Interviewer: What surface does this antibody Fv cover on its target, a single-stranded DNA-binding protein from Hyphomicrobiales?

Designer: Mostly β-strands and neighbouring loops, where nonpolar patches lie among charged and polar side chains. Every structure here, and every gain, loss or tie, is a computed estimate rather than a measurement.

Interviewer: The target sequence is: MSIRNCAEFHIIGNVANIAKLEKVTKVTIAANLRTKKNNNWEDDPHFNTVNIWDKADREYIDGHIQKGDLVRAIGRVRESSYQDANGEKHYVVDLHAKDFARLAKKGE

The starting binder is: VH: EVKLEESGGGLVQPGGSLKLSCAASGFTVYKSFMSWVRQTPDKRLELVAATIPGDPDAYYPDSVKGRFTISRDRAKNTLYLQMSSLKSEDTAMYYCTRERYSSGGSIDYWGQGTLVTVSA VL: DIVMTQSQKFMSTSVGDRVTVTCKASQNVGTNVAWYQQKPGQSPKGLIYSATNRYSGVPDRFIGSGSGTDFTLTISNVQSGDLAEYFCQQDYNIYFTFGAGTKLELK

Predicted starting complex, target first:
Amino acid sequence: MSIRNCAEFHIIGNVANIAKLEKVTKVTIAANLRTKKNNNWEDDPHFNTVNIWDKADREYIDGHIQKGDLVRAIGRVRESSYQDANGEKHYVVDLHAKDFARLAKKGE
Amino acid sequence: EVKLEESGGGLVQPGGSLKLSCAASGFTVYKSFMSWVRQTPDKRLELVAATIPGDPDAYYPDSVKGRFTISRDRAKNTLYLQMSSLKSEDTAMYYCTRERYSSGGSIDYWGQGTLVTVSA
Amino acid sequence: DIVMTQSQKFMSTSVGDRVTVTCKASQNVGTNVAWYQQKPGQSPKGLIYSATNRYSGVPDRFIGSGSGTDFTLTISNVQSGDLAEYFCQQDYNIYFTFGAGTKLELK
């Protein structure tokens, strides 16, 4: 058995936003990392947007997932790019979901 | 303390352009869920543009898509709305808003607004 | 688009009364509904998020409820300062939308 190359992500966090586009659903997940500031521990949320392309997963999310739900997303990581209004190219991390699940409803 | 201050509104003819600014303090714009929401003369509230932290895409309703562009200036901690091909139905008070991230999204701060009037 | 319908444009009440403002979503939005208060000449102010949670500083007499498609904002012991316009909002996704508003007037 040969070991395949992989680049994967595993995110557990709370849904901060959902954007349903024509062919992709984007779920922004907050990972709240506490930091020390002025001798006090404060919330330090970090946001990662996960792209969901699978139609069945998109339908599930649209019918059942809400902001605040605790979710797990697993998938592959890759670099992608876009051009801004000035024609300048920017590189971003693309998080392509392969597995998406709710772990707890908001408030539970 | 969180503050949002809009500017750049005014009177413009149909087909014209304006650029709105929202100077923010007390938090970091590019790390936040920022939007522009307008209130038309009949008091109806309407999203016109939204951003998500870490997402290069911007989100627009069909009524303004292709005519409005939201952007951020990291160095100035400022949100912008570039409006072009303006129509009379774009007449409104334009608010800069920030949304909550925890327990679901909702607007926790509104600026004071800047008035845009589009008339012949 | 998700349409938020506030069927009452105006509601009359008296100081001390209990009033209920309703809002209906065109599809299931879970608990992703917020309520805002707007007084004349002012920006909207958040009252309720996630259907039932009060924003900081909002008096206990403001009570949000509902899930799915039917939502209410109940104001108990109405004060003169509560005479304003009230808007519901779904925040189910990035394309959030608002109801047309309900203006609360003193009888």

How do they meet?

Designer: The heavy chain covers Lys26 and the patch around Phe47, while the light chain reaches Ile18, Gln66 and Lys67. H: and L: mark the binder's chains, and target residues have no prefix. Numbering is sequential along each chain. Each variant is built on the running best and compared with it.

Interviewer: Should we expect H:Asp55Asn + H:Tyr59Arg + L:Asn32Phe + L:Ile94Leu to improve the starting design?

Designer: No, expect a steep decline, with no reliable pose. In CDR-H2, neutral asparagine cannot keep the salt bridge from H:Asp55 to Lys26. In CDR-L1, phenylalanine cannot replace the hydrogen bond from L:Asn32 to Gln66. Either could contribute.

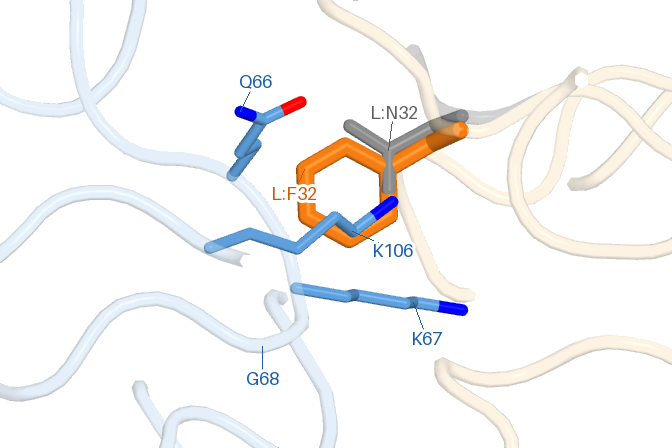
L:Asn32Phe laid onto the earlier pose near Gln66 and Lys67, with the old side chain gray, the new one orange and target residues blue. The close-ups each come from a single predicted structure, whose polar contacts are dashed; the text follows the consensus of the predictions, so the two can differ.

Interviewer: Does H:Lys31Arg + L:Gly30Tyr + L:Tyr95Arg leave binding unchanged?

Designer: No, predicted binding goes up, making this the running best. L:Tyr30 rests against Gln66, which glycine only grazed, and that added surface may help. H:Arg31 in CDR-H1 just brushes His46 and Phe47, while L:Arg95 gives up the tyrosine's contact with Leu21.

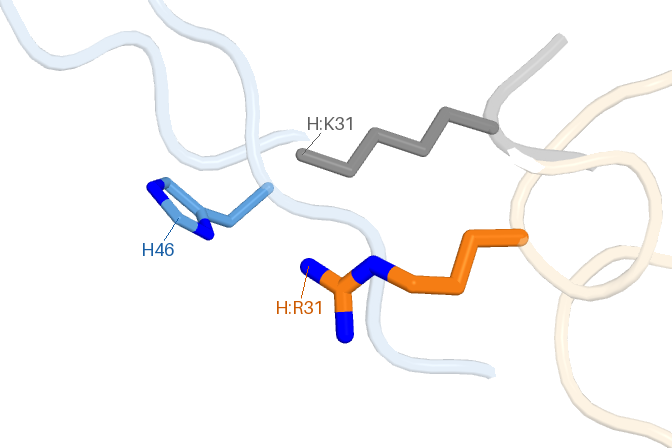
H:Lys31Arg beside the target's His46.

Interviewer: Would H:Asp55Asn + H:Asp57Gly + H:Ser103His + L:Tyr30Lys be worth keeping?

Designer: No, predicted binding falls sharply, and no dependable pose emerges. Both aspartates paired with Lys26, so removing them together plausibly leaves that positive charge without a partner.

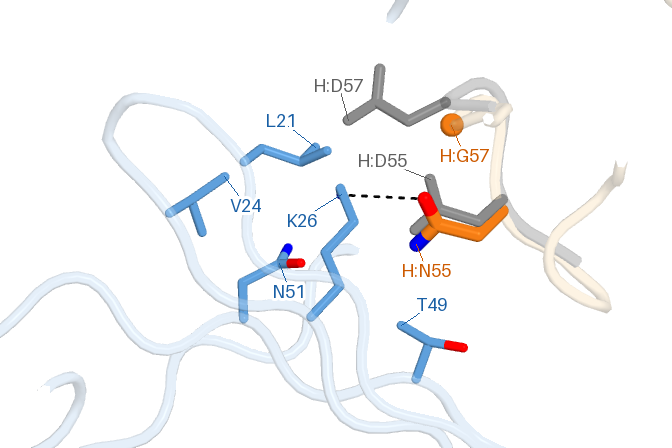
H:Asp55Asn and H:Asp57Gly around Lys26, with Leu21 and Thr49.

Interviewer: With H:Asp57Tyr + H:Tyr101Ala + L:Thr31Lys, would the binder hold on more firmly?

Designer: No, about as firmly as before in the model. H:Tyr57 loses the salt bridge but still lies against Leu21 and Lys26. H:Ala101 retains little contact with Pro45, and L:Lys31 drops the hydrogen bond to Lys106. A new salt bridge from H:Arg31 to Asp44 may compensate. The running best stays.

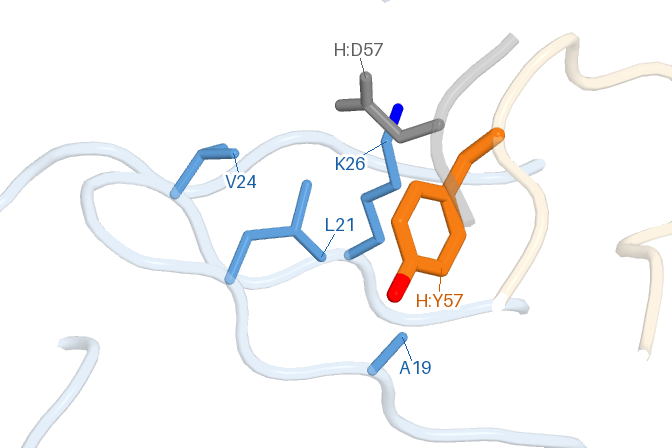
H:Asp57Tyr beside Leu21 and Lys26.

Interviewer: If we introduce H:Pro53Thr + H:Asp55Glu + L:Tyr30Lys + L:Thr31Leu, should the binder improve?

Designer: No, expect a decline. The longer H:Glu55 still pairs with Lys26, so the cost may lie elsewhere. H:Thr53 loses proline's nonpolar contact with Phe47, and leucine cannot make the hydrogen bond L:Thr31 had with Lys106.

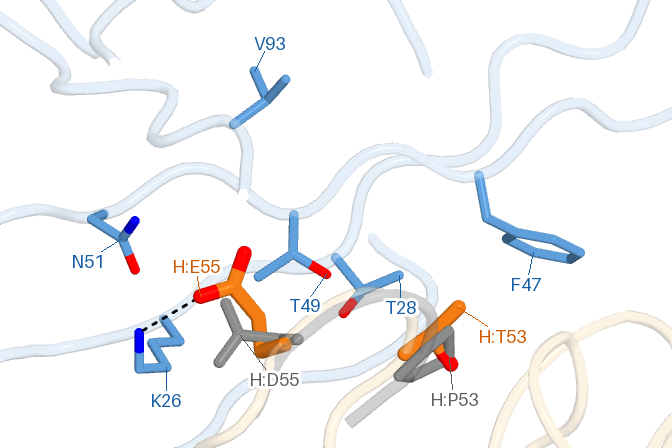
H:Asp55Glu and H:Pro53Thr near Lys26, Phe47 and Thr49.

Interviewer: Is binding the same after H:Asp55Val + H:Gly104Glu + H:Gly105Phe + L:Asp91Gly?

Designer: No, predicted binding drops steeply, leaving no trustworthy pose. The acids pairing with Lys26 and Lys67 at H:55 and L:91 both disappear. Larger side chains may also crowd CDR-H3, where the H:Gly104 backbone bonded to Ala16 and Lys67.

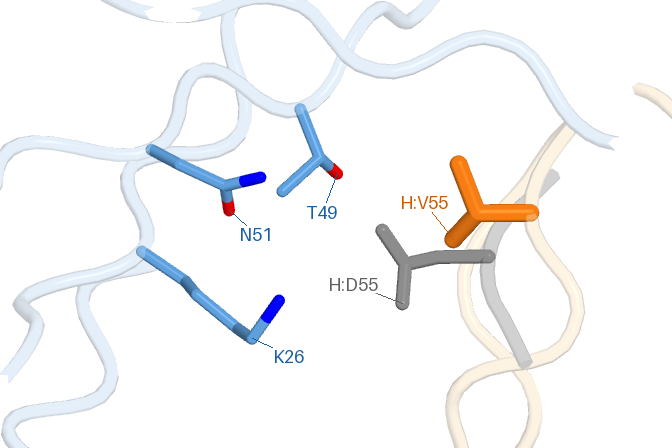
H:Asp55Val near Lys26, Thr49 and Asn51.

Interviewer: Would H:Ser103Glu + L:Tyr30Arg + L:Asp91Tyr + L:Ile94Val be worth adopting?

Designer: No, modelled binding declines. In CDR-L3, L:Tyr91 still touches Lys67 but has no charge to pair with it, and L:Val94 loses the backbone hydrogen bonds to Asn17 and Ile18. Those losses seem to outweigh a new salt bridge from H:Glu103 to Lys106 and a bond from L:Arg30 to the Gly63 backbone.

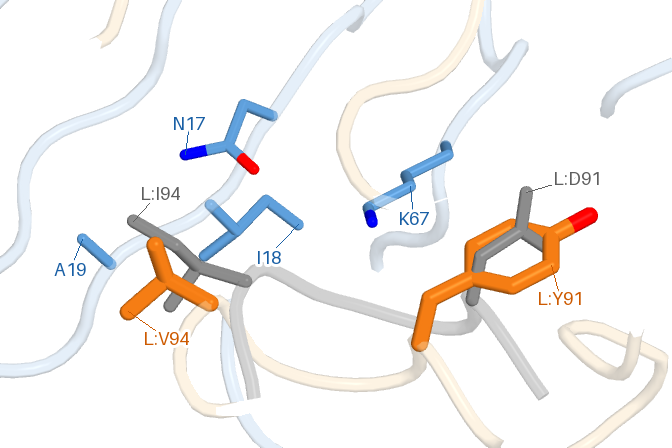
L:Ile94Val and L:Asp91Tyr beside Asn17, Ile18, Ala19 and Lys67.

Interviewer: Would H:Arg31His + H:Pro56Val + H:Gly105Phe + L:Asp91Glu give a firmer hold?

Designer: No, a far weaker one is predicted, without a convincing pose. H:Pro56 lay against Tyr82 and Val92, and its rigid ring may also shape CDR-H2. Phenylalanine again replaces H:Gly105, close to Asn17 and Lys67, where room may be scarce.

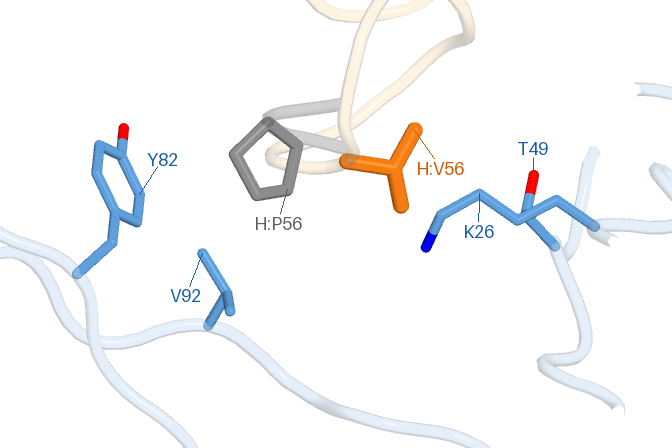
H:Pro56Val laid onto the earlier pose near Tyr82 and Val92.

Interviewer: Should we expect an improvement from H:Ile52Asn + H:Gly54Asn + H:Arg100Lys + H:Ser102Lys?

Designer: Yes, improvement is expected, and this becomes the running best. The pose shifts, with H:Asn52 trading nonpolar contacts for hydrogen bonds to Asn17 and Thr28. H:Asn54 bonds to Asn48 and the Phe47 backbone, while H:Lys100 makes no lasting contact. H:Lys102 pairs with Asp43 and H:Arg31 with Asp44, suggesting that this acidic edge suits positive partners.

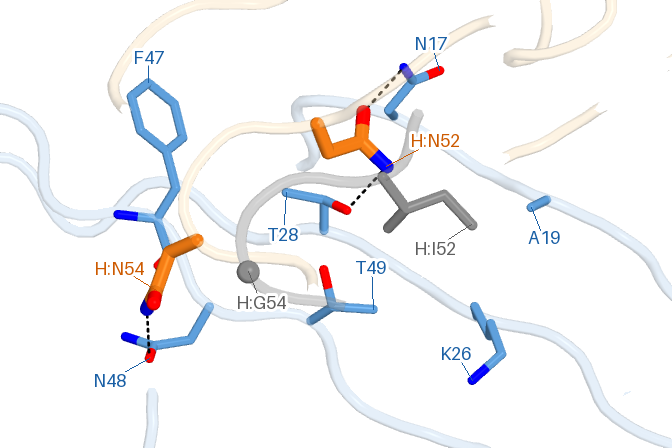
H:Ile52Asn and H:Gly54Asn among Asn17, Thr28, Phe47 and Asn48.

Interviewer: Does H:Asn52Ile + H:Tyr101Thr + H:Ile107Val + L:Tyr92Lys leave binding where it is?

Designer: No, computed binding rises, and this is the new running best. The restored H:Ile52 gives up the hydrogen bonds and lies against Lys26 and Thr49, while H:Phe33 regains Asn17 and Thr28. Better nonpolar fit may help, but the contacts don't fully explain the gain: H:Thr101 and L:Lys92 touch less than the tyrosines did, and H:Val107 has no stable contact.

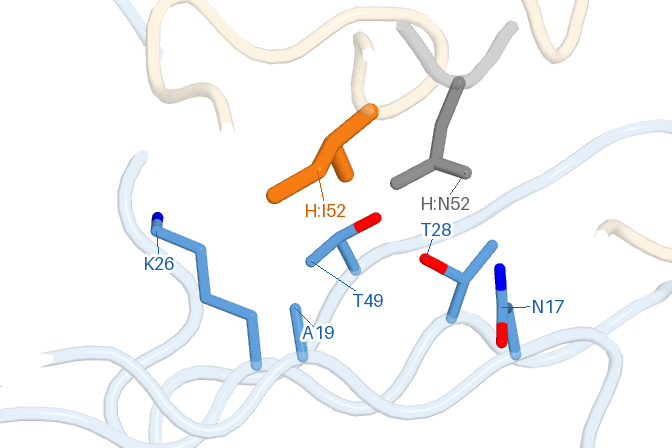
H:Asn52Ile near Thr28, Lys26 and Thr49.

Interviewer: Would H:Arg31Phe + H:Phe33Tyr + H:Ile52Asn + L:Thr31Ile be worth keeping?

Designer: No, predicted binding falls heavily, and the pose becomes uncertain. H:Phe31 cannot pair with Asp44, and an added hydroxyl may not fit where H:Phe33 sat among Ala16, Asn17, Thr28 and Phe47. H:Asn52 appeared in an improved variant, so it is a less obvious suspect.

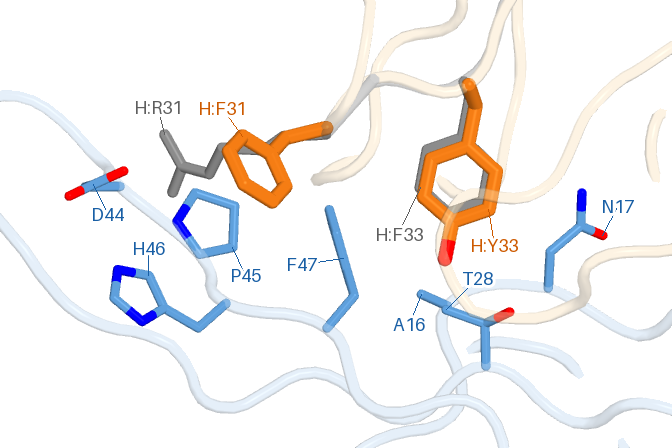
H:Phe33Tyr and H:Arg31Phe laid onto the earlier pose near Thr28, Asp44 and Phe47.

Interviewer: Would the binder grip more firmly with H:Thr101Tyr + L:Tyr30Gly + L:Lys92Tyr?

Designer: No, less firmly in the prediction. H:Tyr101 keeps contact with Pro45 and adds a hydrogen bond to the Asp43 backbone. L:Tyr92 reaches Gln66 as L:Gly30 lets go of it. These contacts offer no clear reason for the decline.

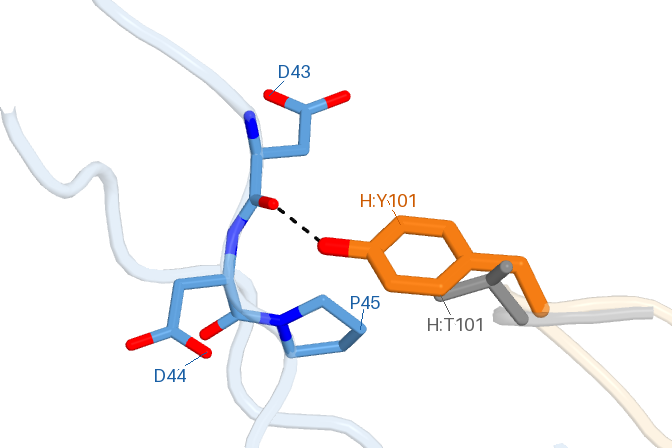
H:Thr101Tyr beside Asp43, Asp44 and Pro45.

Interviewer: If we introduce H:Arg31Tyr + H:Thr101Asn + H:Gly105Arg + L:Tyr30Pro, should binding improve?

Designer: No, expect a large decline, with no credible pose. H:Tyr31 lacks the charge to pair with Asp44, and H:Arg105 puts bulk and positive charge near Lys67. Proline could also distort CDR-L1 beside Gln66.

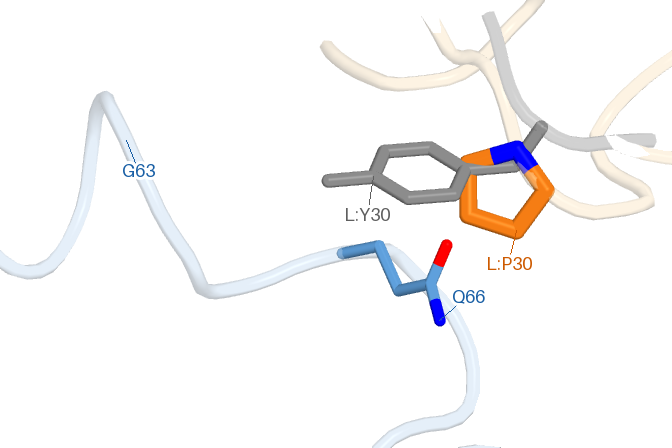
L:Tyr30Pro near Gly63 and Gln66.

Interviewer: Is binding unchanged by H:Ile52Phe + H:Thr101Leu + H:Ser103Asp + L:Asn93Gly?

Designer: No, predicted binding goes far down. The larger H:Phe52 reaches Ala19 and Leu21 instead of Thr49, and L:Gly93 only skims Ile18. H:Leu101 now meets Phe47, but H:Phe33 and H:Pro53 both lose it, which suggests that the nonpolar centre is disturbed.

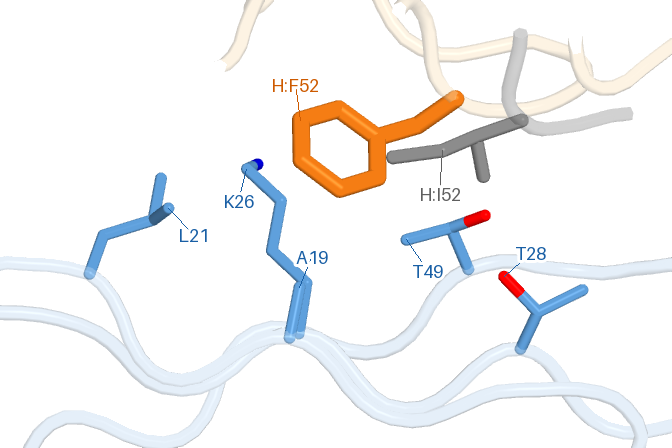
H:Ile52Phe among Ala19, Leu21, Lys26 and Thr49.

Interviewer: Would adopting H:Arg31Asn + H:Phe33Asn + H:Ile52Val + H:Pro56Ile pay off?

Designer: No, computed binding is much poorer, and no pose can be trusted. Small, polar asparagine is unlikely to cover the patch under H:Phe33. The charge facing Asp44 and the proline against Tyr82 go too, so no single cause stands out.

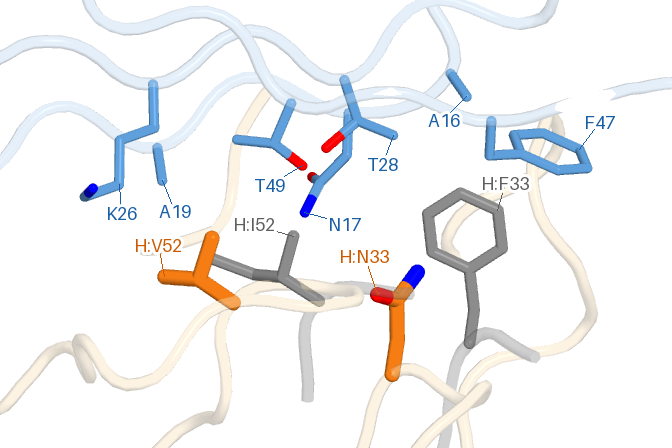
H:Phe33Asn and H:Ile52Val near Ala16, Thr28, Phe47 and Thr49.

Interviewer: Would H:Ser103Asp + L:Tyr30Gly + L:Asn53Ser + L:Arg95Asn tighten the hold?

Designer: No, the predicted hold is about the same, so the running best stays. L:Gly30 meets Gln66 through its backbone, suggesting that the ring is dispensable here. H:Asp103 leaves Ala16 and H:Gly104 loses its bond there, perhaps offset by H:Glu99 engaging Asn17 and Lys67. L:53 and L:95 make no lasting contact before or after.

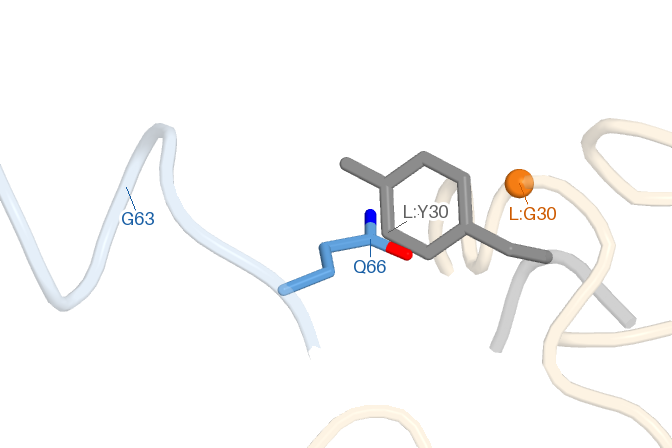
L:Tyr30Gly beside Gly63 and Gln66.

Interviewer: Should we expect H:Asp57Asn + H:Tyr59Trp + H:Thr101Ser + H:Ser103Arg to help?

Designer: No, expect a large decline. H:Asn57 reduces a salt bridge with Lys26 to a hydrogen bond, though an earlier variant tolerated losing that charge. H:Trp59 keeps Leu21, and H:Ser101 loosens contact with Pro45. H:Arg103 sits close to Lys67, so repulsion is a plausible contributor.

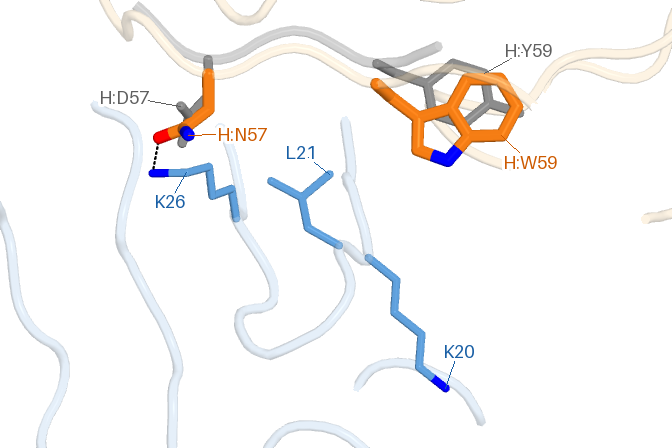
H:Asp57Asn and H:Tyr59Trp beside Leu21 and Lys26.

Interviewer: Which design comes out best overall?

Designer: The one carrying H:Lys31Arg + H:Gly54Asn + H:Arg100Lys + H:Tyr101Thr + H:Ser102Lys + H:Ile107Val + L:Gly30Tyr + L:Tyr92Lys + L:Tyr95Arg. It is predicted to bind far better than the start, with a confidently modelled interface.

Its sequence is: VH: EVKLEESGGGLVQPGGSLKLSCAASGFTVYRSFMSWVRQTPDKRLELVAATIPNDPDAYYPDSVKGRFTISRDRAKNTLYLQMSSLKSEDTAMYYCTREKTKSGGSVDYWGQGTLVTVSA VL: DIVMTQSQKFMSTSVGDRVTVTCKASQNVYTNVAWYQQKPGQSPKGLIYSATNRYSGVPDRFIGSGSGTDFTLTISNVQSGDLAEYFCQQDKNIRFTFGAGTKLELK

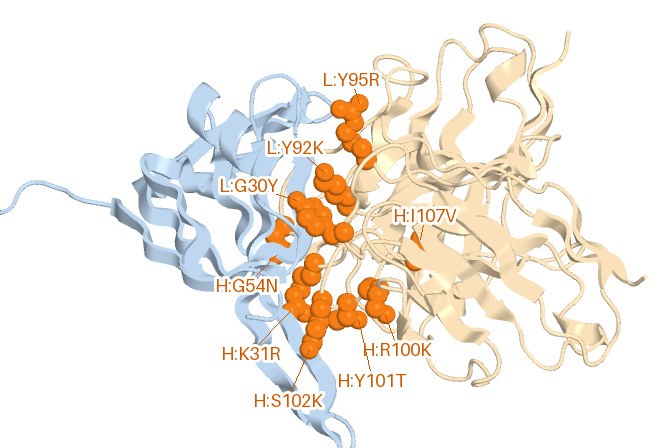
The final complex, with the target pale blue, the binder pale orange and side chains that differ from the start as orange spheres.

Interviewer: What does this target want from a binder?

Designer: Substitutions always came in groups, so each preference is an inference. The predictions favor a nonpolar centre, with H:Phe33 and H:Pro53 on Phe47, H:Ile52 against Lys26 and Thr49, and H:Pro56 on Tyr82. Around it they favor complementary charges: acids at H:55 and L:91 for Lys26 and Lys67, and bases at H:31 and H:102 for Asp44 and Asp43. The acid at H:57 seems more negotiable.

They also favor keeping the backbone hydrogen bonds from L:Ile94 to Asn17 and Ile18, and the glycines at H:104 and H:105. Avoid replacing H:Phe33, neutralizing H:55, enlarging H:105 or bringing positive charge close to Lys67.